Engineer: Which surface of the target does the binder cover?

Analyst: A mostly helical face and a neighbouring strand edge of ParE, a plasmid stabilization system protein from Flavobacteriaceae. All structures and outcomes here are computed predictions, not assay results.

Engineer: The target sequence is: MDIKILVSKKAQSEIENAMEYYAEINPNLSFRFYSEITEAYKKLEINPNYQIKYKNYRAIPLQIFPFILFYVYEEKENLIKVLSCFHTSKNTTKYPK

The starting minibinder, 83 residues long, is: MDDDEDDDDFITVGSSDADAWLARRFLEILVRSAAKSPNGGEELEEIIKIFEQLAKRQKDPEFKEEFKRLFKELLKKFLSSSQ

The predicted pose of the binder on its target:
């Protein structure tokens, strides 16, 4: 619980855009997305050492949504910087309808 | 990926304070979305249930004040959309 998480303006905007997109479909779907974001942050506070996927970027995937949080872990500062909330597929029809 | 662009513009999250902050942003989004919906009555019930669930999770006094403000705003926008 001593790890500090910073979220970039870009990543926060991407998260909020996703929450808004899902809210226009179904408020409960947006709530599930919000919940998975908070769960991902809690997982990172416990274990920030998810696999490096690209250069210095590590990734933690959401469970039922096609998004990955890309972050860097600055070990010396006990600091996580979430840099993007990336849609893993351009095909948005994967969601149950 | 533009990691240079992100170094100076960060929002602090993590721990209980960050949970309250993100919850507030989420509720703001729900209120805004409700104003756009043609099915406001049915979505309003779902959104009220979500507000109740978040109120149970969050014990932060500052969140409770923001919760009240957002709930009033939800009702105000719902009444405006039904004109």

Each variant is compared with the template, the best design so far. True or false: K36E, E43D and E46K would cost the binder some binding.

Analyst: False; predicted binding is about the same, so the template stays. Binder K36 gives up its salt bridges to target E20 and E24, while the new D43 and K46 lie against target P27. Those bridges appear dispensable here.

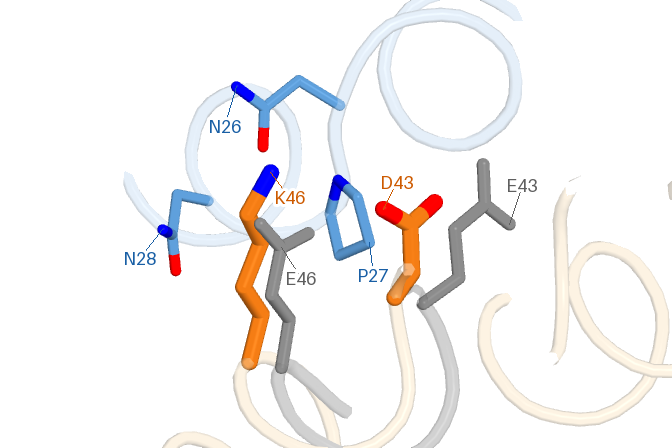
E46K and E43D near target N26, P27 and N28, with old side chains gray, new ones orange and target residues blue. Each close-up shows one of several predicted models, with close polar atoms joined by dashes; the discussion ignores those that don't recur across predictions.

Engineer: Characterise the outcome of V13A, S15A and E46L.

Analyst: Impaired binding is predicted. Binder D9, I11 and V13 pair backbone to backbone with target K9, V7 and I5, and the variant loses that pairing, along with the S15 hydrogen bond to target E45. Alanine favors strands less than valine, which may contribute. L46 touches target P27 and N28, apparently without compensating.

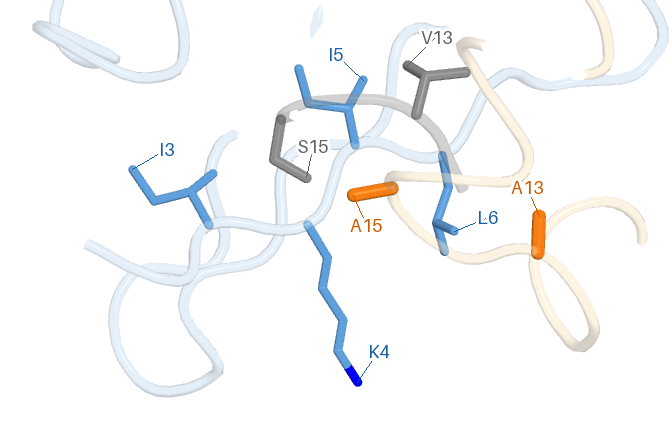
V13A and S15A beside target I3, K4, I5 and L6, with the old binder overlaid on the new pose.

Engineer: Are D2S, L22V, F26M and R57A likely to hurt the interaction?

Analyst: Yes, the prediction is far worse, with no reliable placement of the binder. In the template, L22, F26 and R57 cover target F31 and Y34 between them, while D2 makes no lasting contact. Thinning that cover may be responsible, but no substitution is isolated.

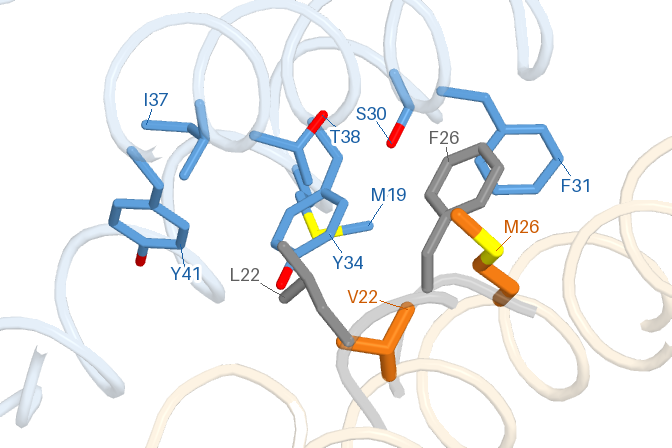
F26M and L22V with target M19, F31 and Y34.

Engineer: How do T12V, I29L and E46D affect the bound state?

Analyst: It is essentially unaltered in the model, so none is kept. Binder V12 retains target L6 but loses K4, L29 retains target E16 and M19 but loses E20, and D46 hydrogen bonds to target N28. These small exchanges may cancel.

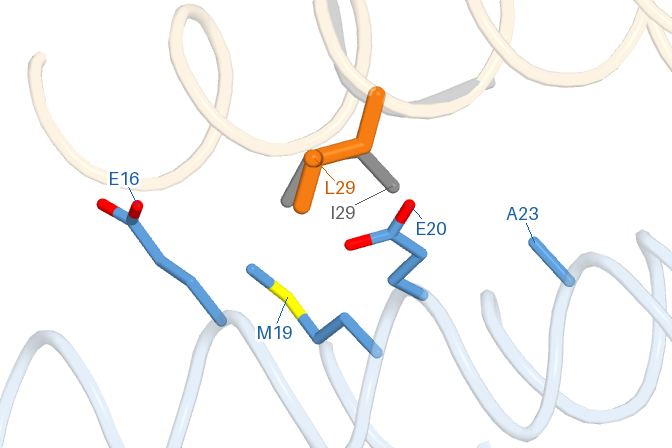
I29L among target E16, M19, E20 and A23.

Engineer: Suppose someone swapped in M1H, G14D, L22Y and S33Y. Would that be an upgrade?

Analyst: No, a predicted downgrade. Binder Y22 gains hydrogen bonds to target Q12 and Y41, but binder F26 loses target M19, suggesting that the larger ring displaces its neighbours. D14 puts a negative charge near target E45, and Y33 trades a hydrogen bond to target A23 for contact with P27.

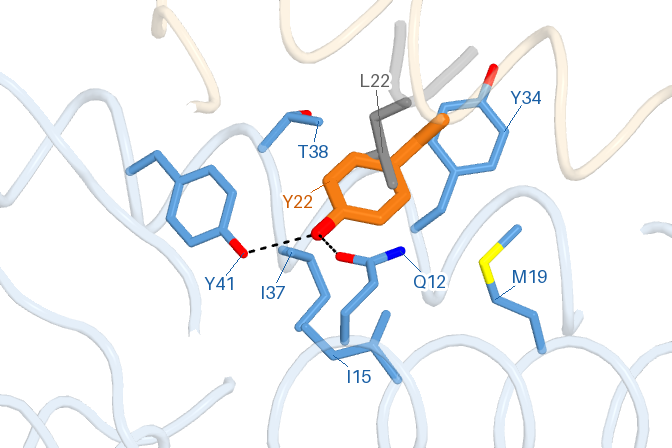
L22Y among target Q12, I15, Y34 and Y41.

Engineer: Evaluate D9H, E46R and Q53K against the template.

Analyst: The variant is predicted to underperform badly. Binder H9 keeps the backbone bond to target K9 but no longer rests against it, K53 leaves target F31, and binder I47 loses target P27. Removing an acid beside a lysine could matter, though these modest changes hardly explain so large a drop.

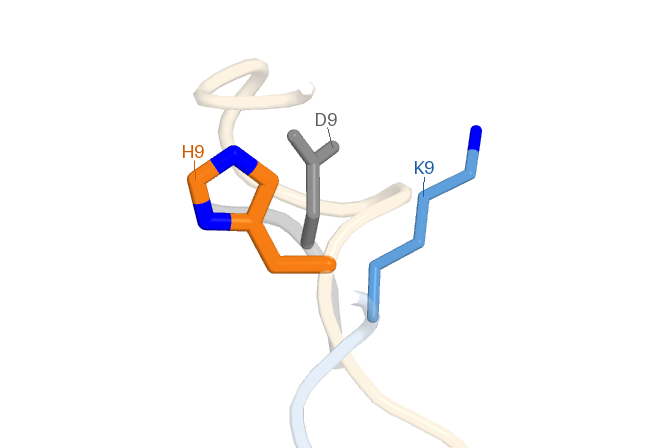
D9H beside target K9.

Engineer: True or false: T12S, V13A, R25K and K36I would cost some binding.

Analyst: True, binding is predicted to weaken. Binder S12 and A13 only graze the target strand, and the backbone bond to target I5 goes. K25 and I36 also lack the salt bridges their predecessors make to target E16, E20 and E24. Both V13A variants lose strand contact, suggesting that valine helps this template.

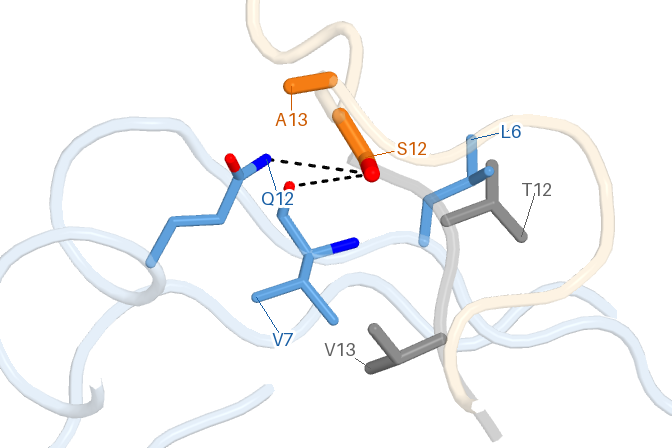
V13A and T12S near target L6, V7 and Q12, with the old binder overlaid on the new pose.

Engineer: Characterise the outcome of D3G, F26N and R57N.

Analyst: Severely impaired binding is predicted. Binder N26 still reaches target M19 and Y34 and hydrogen bonds to S30, but positions 26 and 57 both lose target F31. A small polar amide probably suits this hydrophobic patch poorly. Binder position 3 makes no lasting contact either way.

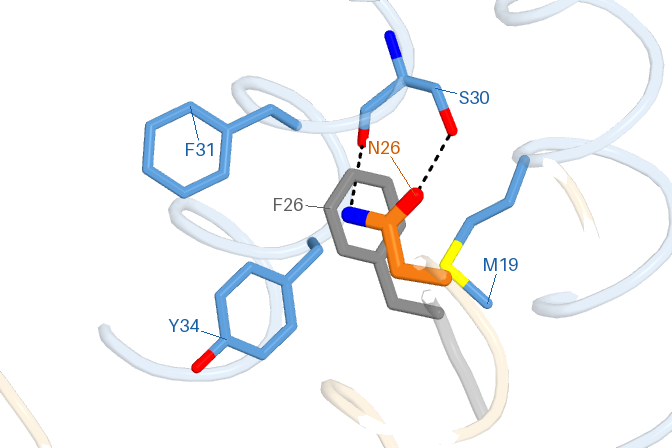
F26N among target M19, S30, F31 and Y34.

Engineer: Are D19R, E43R and S81A likely to hurt?

Analyst: No, they are predicted to help, and this variant becomes the template. Binder D19 hardly reaches the target, whereas R19 lies along target T38, Y41 and K42 and forms a salt bridge with E45. Binder R43 adds hydrogen bonds to the backbone of target A23, E24 and I25, at a helix end where exposed carbonyls suit a positive charge. A81 stays clear, so the arginines probably account for the gain.

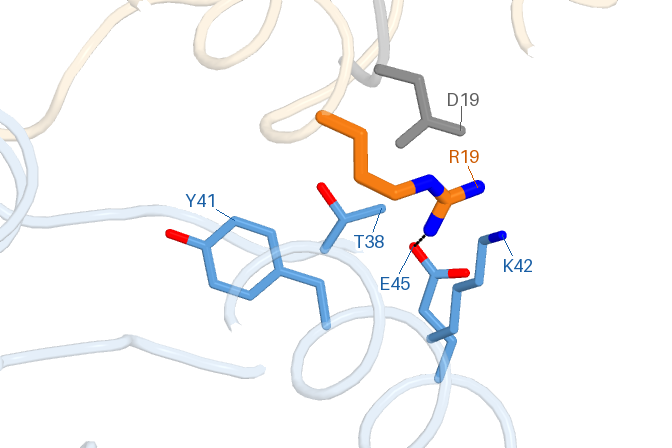
D19R with target T38, Y41, K42 and E45.

Engineer: How do S33A, Q53E and F67L affect the bound state?

Analyst: It is predicted to be stabilised, and all three carry forward. Binder A33 and E53 keep their partners, target A23 and F31, and L67 is outside the interface. An unfavorable approach of binder D17 to target E45 disappears, but both new arginines lose some contact. The interface offers no clear explanation.

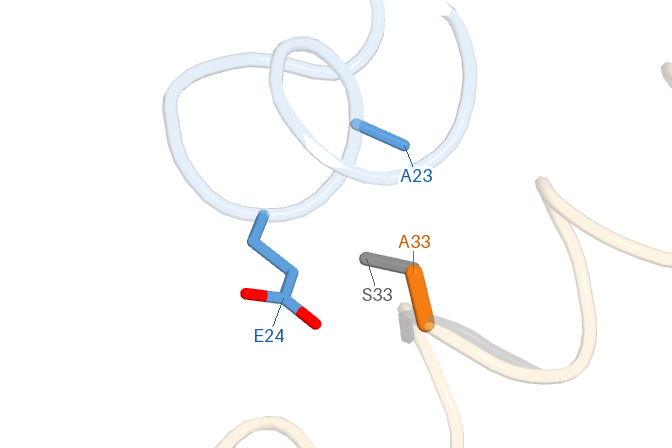
S33A beside target A23 and E24.

Engineer: Would swapping in I11V, F26I, I47T and E53D be an upgrade?

Analyst: No, the prediction is more of a wash. Binder I26 keeps target M19, S30 and Y34 but loses F31, which D53 still touches. V11 loses target V7 and Q12, and T47 gives up a faint touch on P27. Position 26 evidently tolerates a nonaromatic hydrophobe.

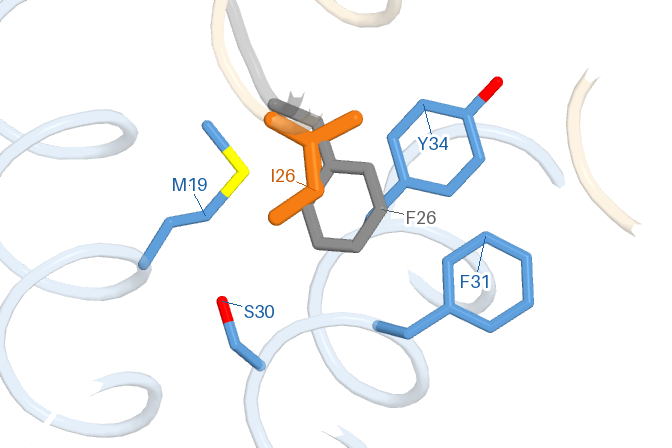
F26I among target M19, S30, F31 and Y34.

Engineer: Evaluate K36R, E46Q and L54I.

Analyst: The variant probably matches the template in predicted binding. Binder R36 bridges to target E20 as well as E24, while Q46 and I54 preserve contact with target P27, F31 and Y34. Binder I11 loses its backbone bond to target V7. The extra salt bridge brings no evident net benefit.

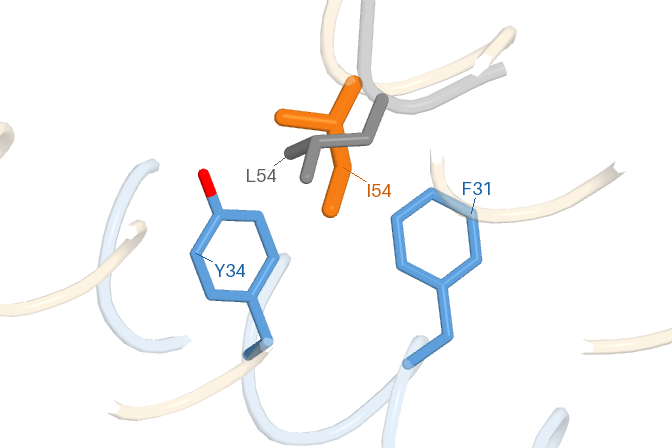
L54I against target F31 and Y34.

Engineer: True or false: R25A, I50W and E53Q would cost some binding.

Analyst: True, and the predicted loss is large. Binder A25 cannot bridge to target E16, W50 keeps target F31 but loses P27 and N28, and Q53 leaves F31. Binder R19 also loses target Y41 and E45. Tryptophan may be too bulky here, though the missing salt bridges could matter as much.

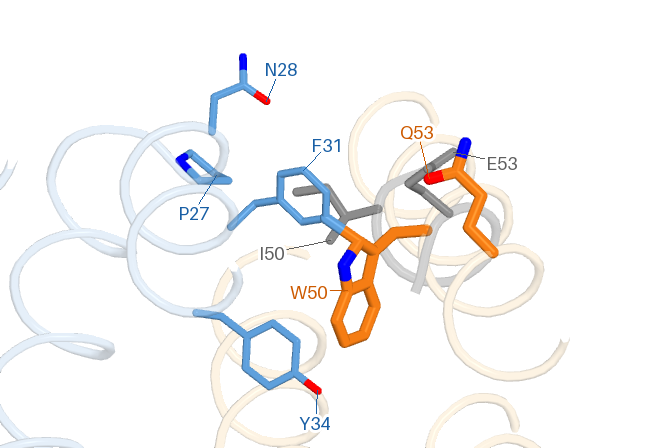
I50W and E53Q near target P27, N28, F31 and Y34.

Engineer: Characterise the outcome of M1D, D7S, E46Q and L54I.

Analyst: Predicted binding is about unchanged. Binder positions 1 and 7 stay unengaged, Q46 still meets target P27, and I54 still covers target F31 and Y34. Again, isoleucine seems an adequate substitute for leucine there.

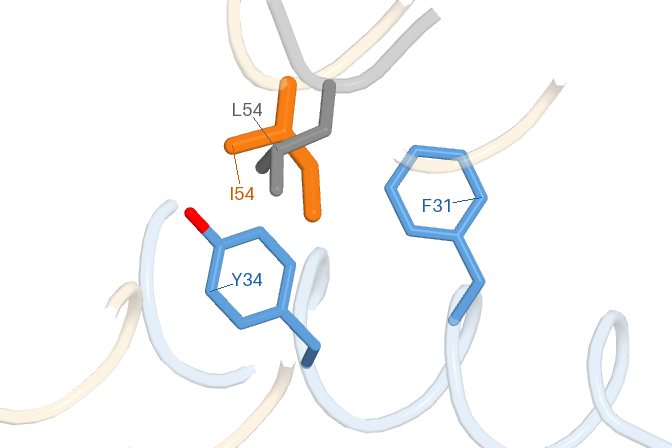
L54I beside target F31 and Y34.

Engineer: Are L22Y, A23K and L30V likely to hurt?

Analyst: Yes, severely, by prediction. Binder Y22 again hydrogen bonds to target Q12 and Y41, but loses the leucine's contacts with target M19 and I37. K23 only skims target Y34, and V30 shifts from target P27 to A23. Binder A18 and R19 lose target Y41, so crowding is plausible.

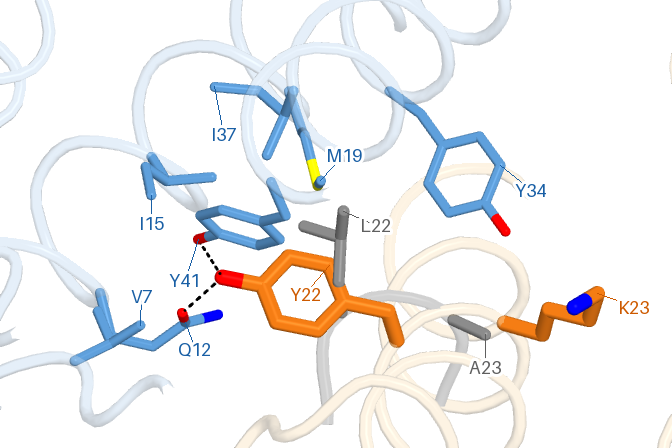
L22Y and A23K near target Q12, M19, Y34 and Y41.

Engineer: How do V13N, R19K and R57E affect the bound state?

Analyst: The model leaves it about unaltered. Binder K19 preserves the contact with target Y41 and the bridge to E45. V13 has no lasting contact in this template, so N13 has little to lose. E57 largely withdraws from target F31 and S35, suggesting that R57 is dispensable.

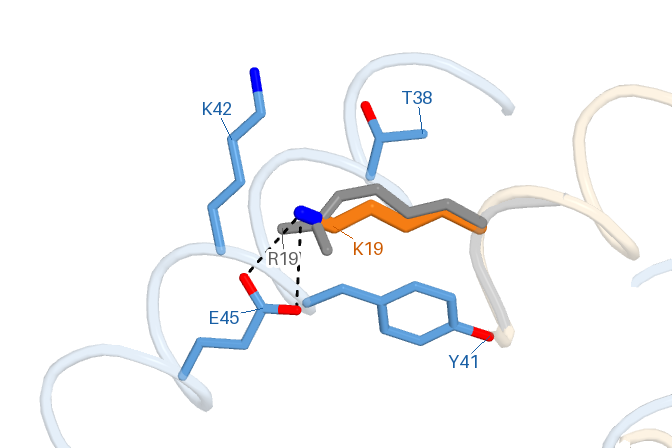
R19K with target T38, Y41, K42 and E45.

Engineer: Would swapping in W21H, L22S and E53R be an upgrade?

Analyst: No, a computed downgrade. Binder H21 abandons the tryptophan's contacts with target Q12, I15 and E16, while S22 loses target M19 and I37 and scarcely reaches Y34. R53 gains a hydrogen bond to target N28 and some strand pairing returns, but the lost hydrophobic burial probably outweighs both.

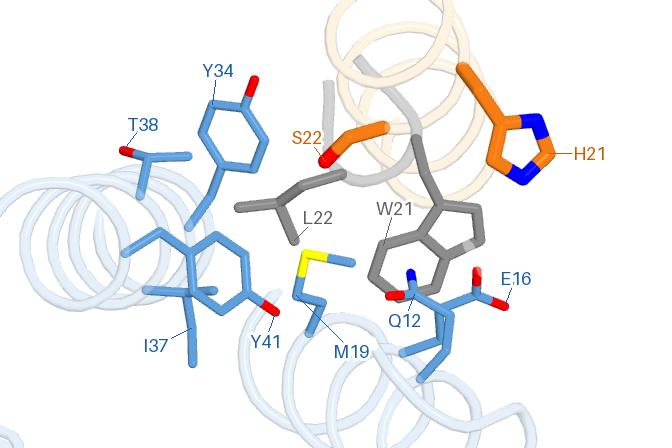
L22S and W21H near target Q12, E16, M19 and Y34.

Engineer: Evaluate D3F, F26L, E45K and F51Y.

Analyst: The variant is predicted to outperform the template and replaces it. Binder D3 has no lasting partner, whereas F3 settles against target Y57, F70 and S84. L26 preserves the phenylalanine's contacts with target M19, S30, F31 and Y34, and binder K45 and Y51 stay off the interface. The newly covered aromatic patch is a plausible cause, though D3F is not tested alone.

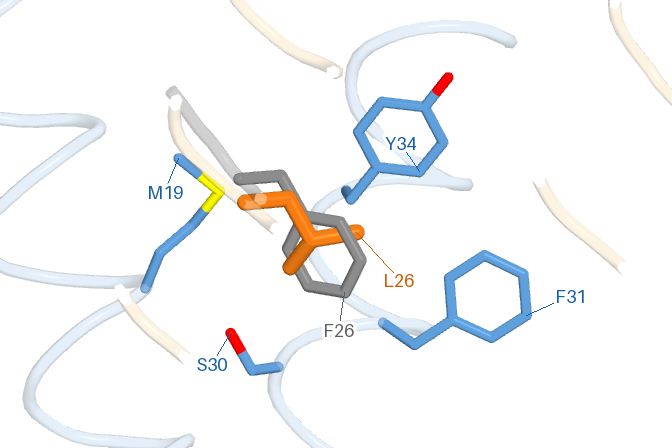
F26L among target M19, S30, F31 and Y34.

Engineer: True or false: A18L, L22F and L30F would cost some binding.

Analyst: True; the prediction is far worse and yields no trustworthy complex. In the template, A18 sits near target I5, V7 and Y41, L22 meets target M19, Y34 and I37, and L30 meets target P27. Enlarging all three may overfill the interface.

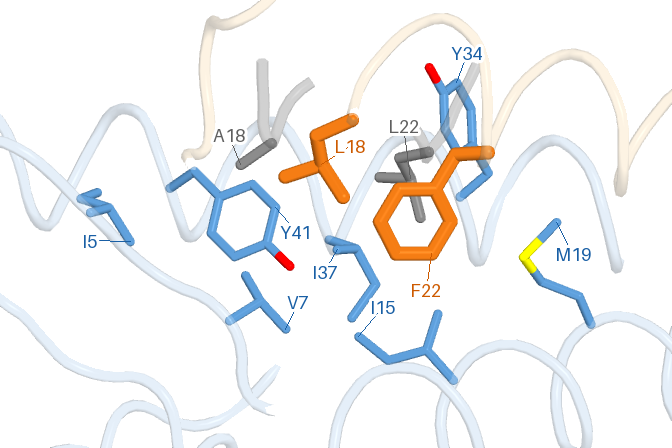
L22F and A18L near target I5, M19, Y34 and Y41.

Engineer: Which design is best overall?

Analyst: The one carrying D3F, D19R, F26L, S33A, E43R, E45K, F51Y, Q53E, F67L and S81A. It is predicted to bind far better than the start, with a confidently modelled interface.

Its sequence is: MDFDEDDDDFITVGSSDARAWLARRLLEILVRAAAKSPNGGERLKEIIKIYEELAKRQKDPEFKEELKRLFKELLKKFLSASQ

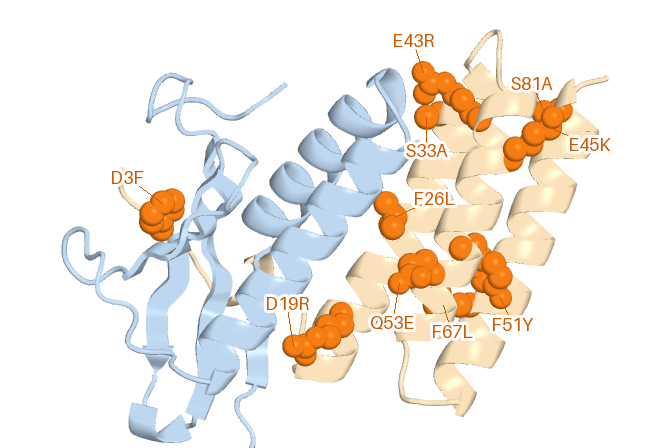
The final complex, with the target pale blue, the binder pale orange and side chains that differ from the start as orange spheres.

Engineer: What does this target want from a binder?

Analyst: The predictions favor a fitted hydrophobic centre over target M19, P27, F31 and Y34: leucine at binder 22 and 30, leucine, isoleucine or phenylalanine at 26, isoleucine at 50, and leucine or isoleucine at 54. Binder W21 covers target I15, and F3 reaches target Y57 and F70.

Around that centre, they favor arginine or lysine at binder 19 for target E45, R25 for target E16, and R43 for the backbone of target A23 to I25. Binder 36, 46 and 57 appear more forgiving.

Because the substitutions come in groups, blame is tentative, but the predictions argue against bulk at binder 18, 30 and 50, rings or small residues at 22, and asparagine or methionine at 26. They also disfavor gaining hydrogen bonds at the expense of hydrophobic fit.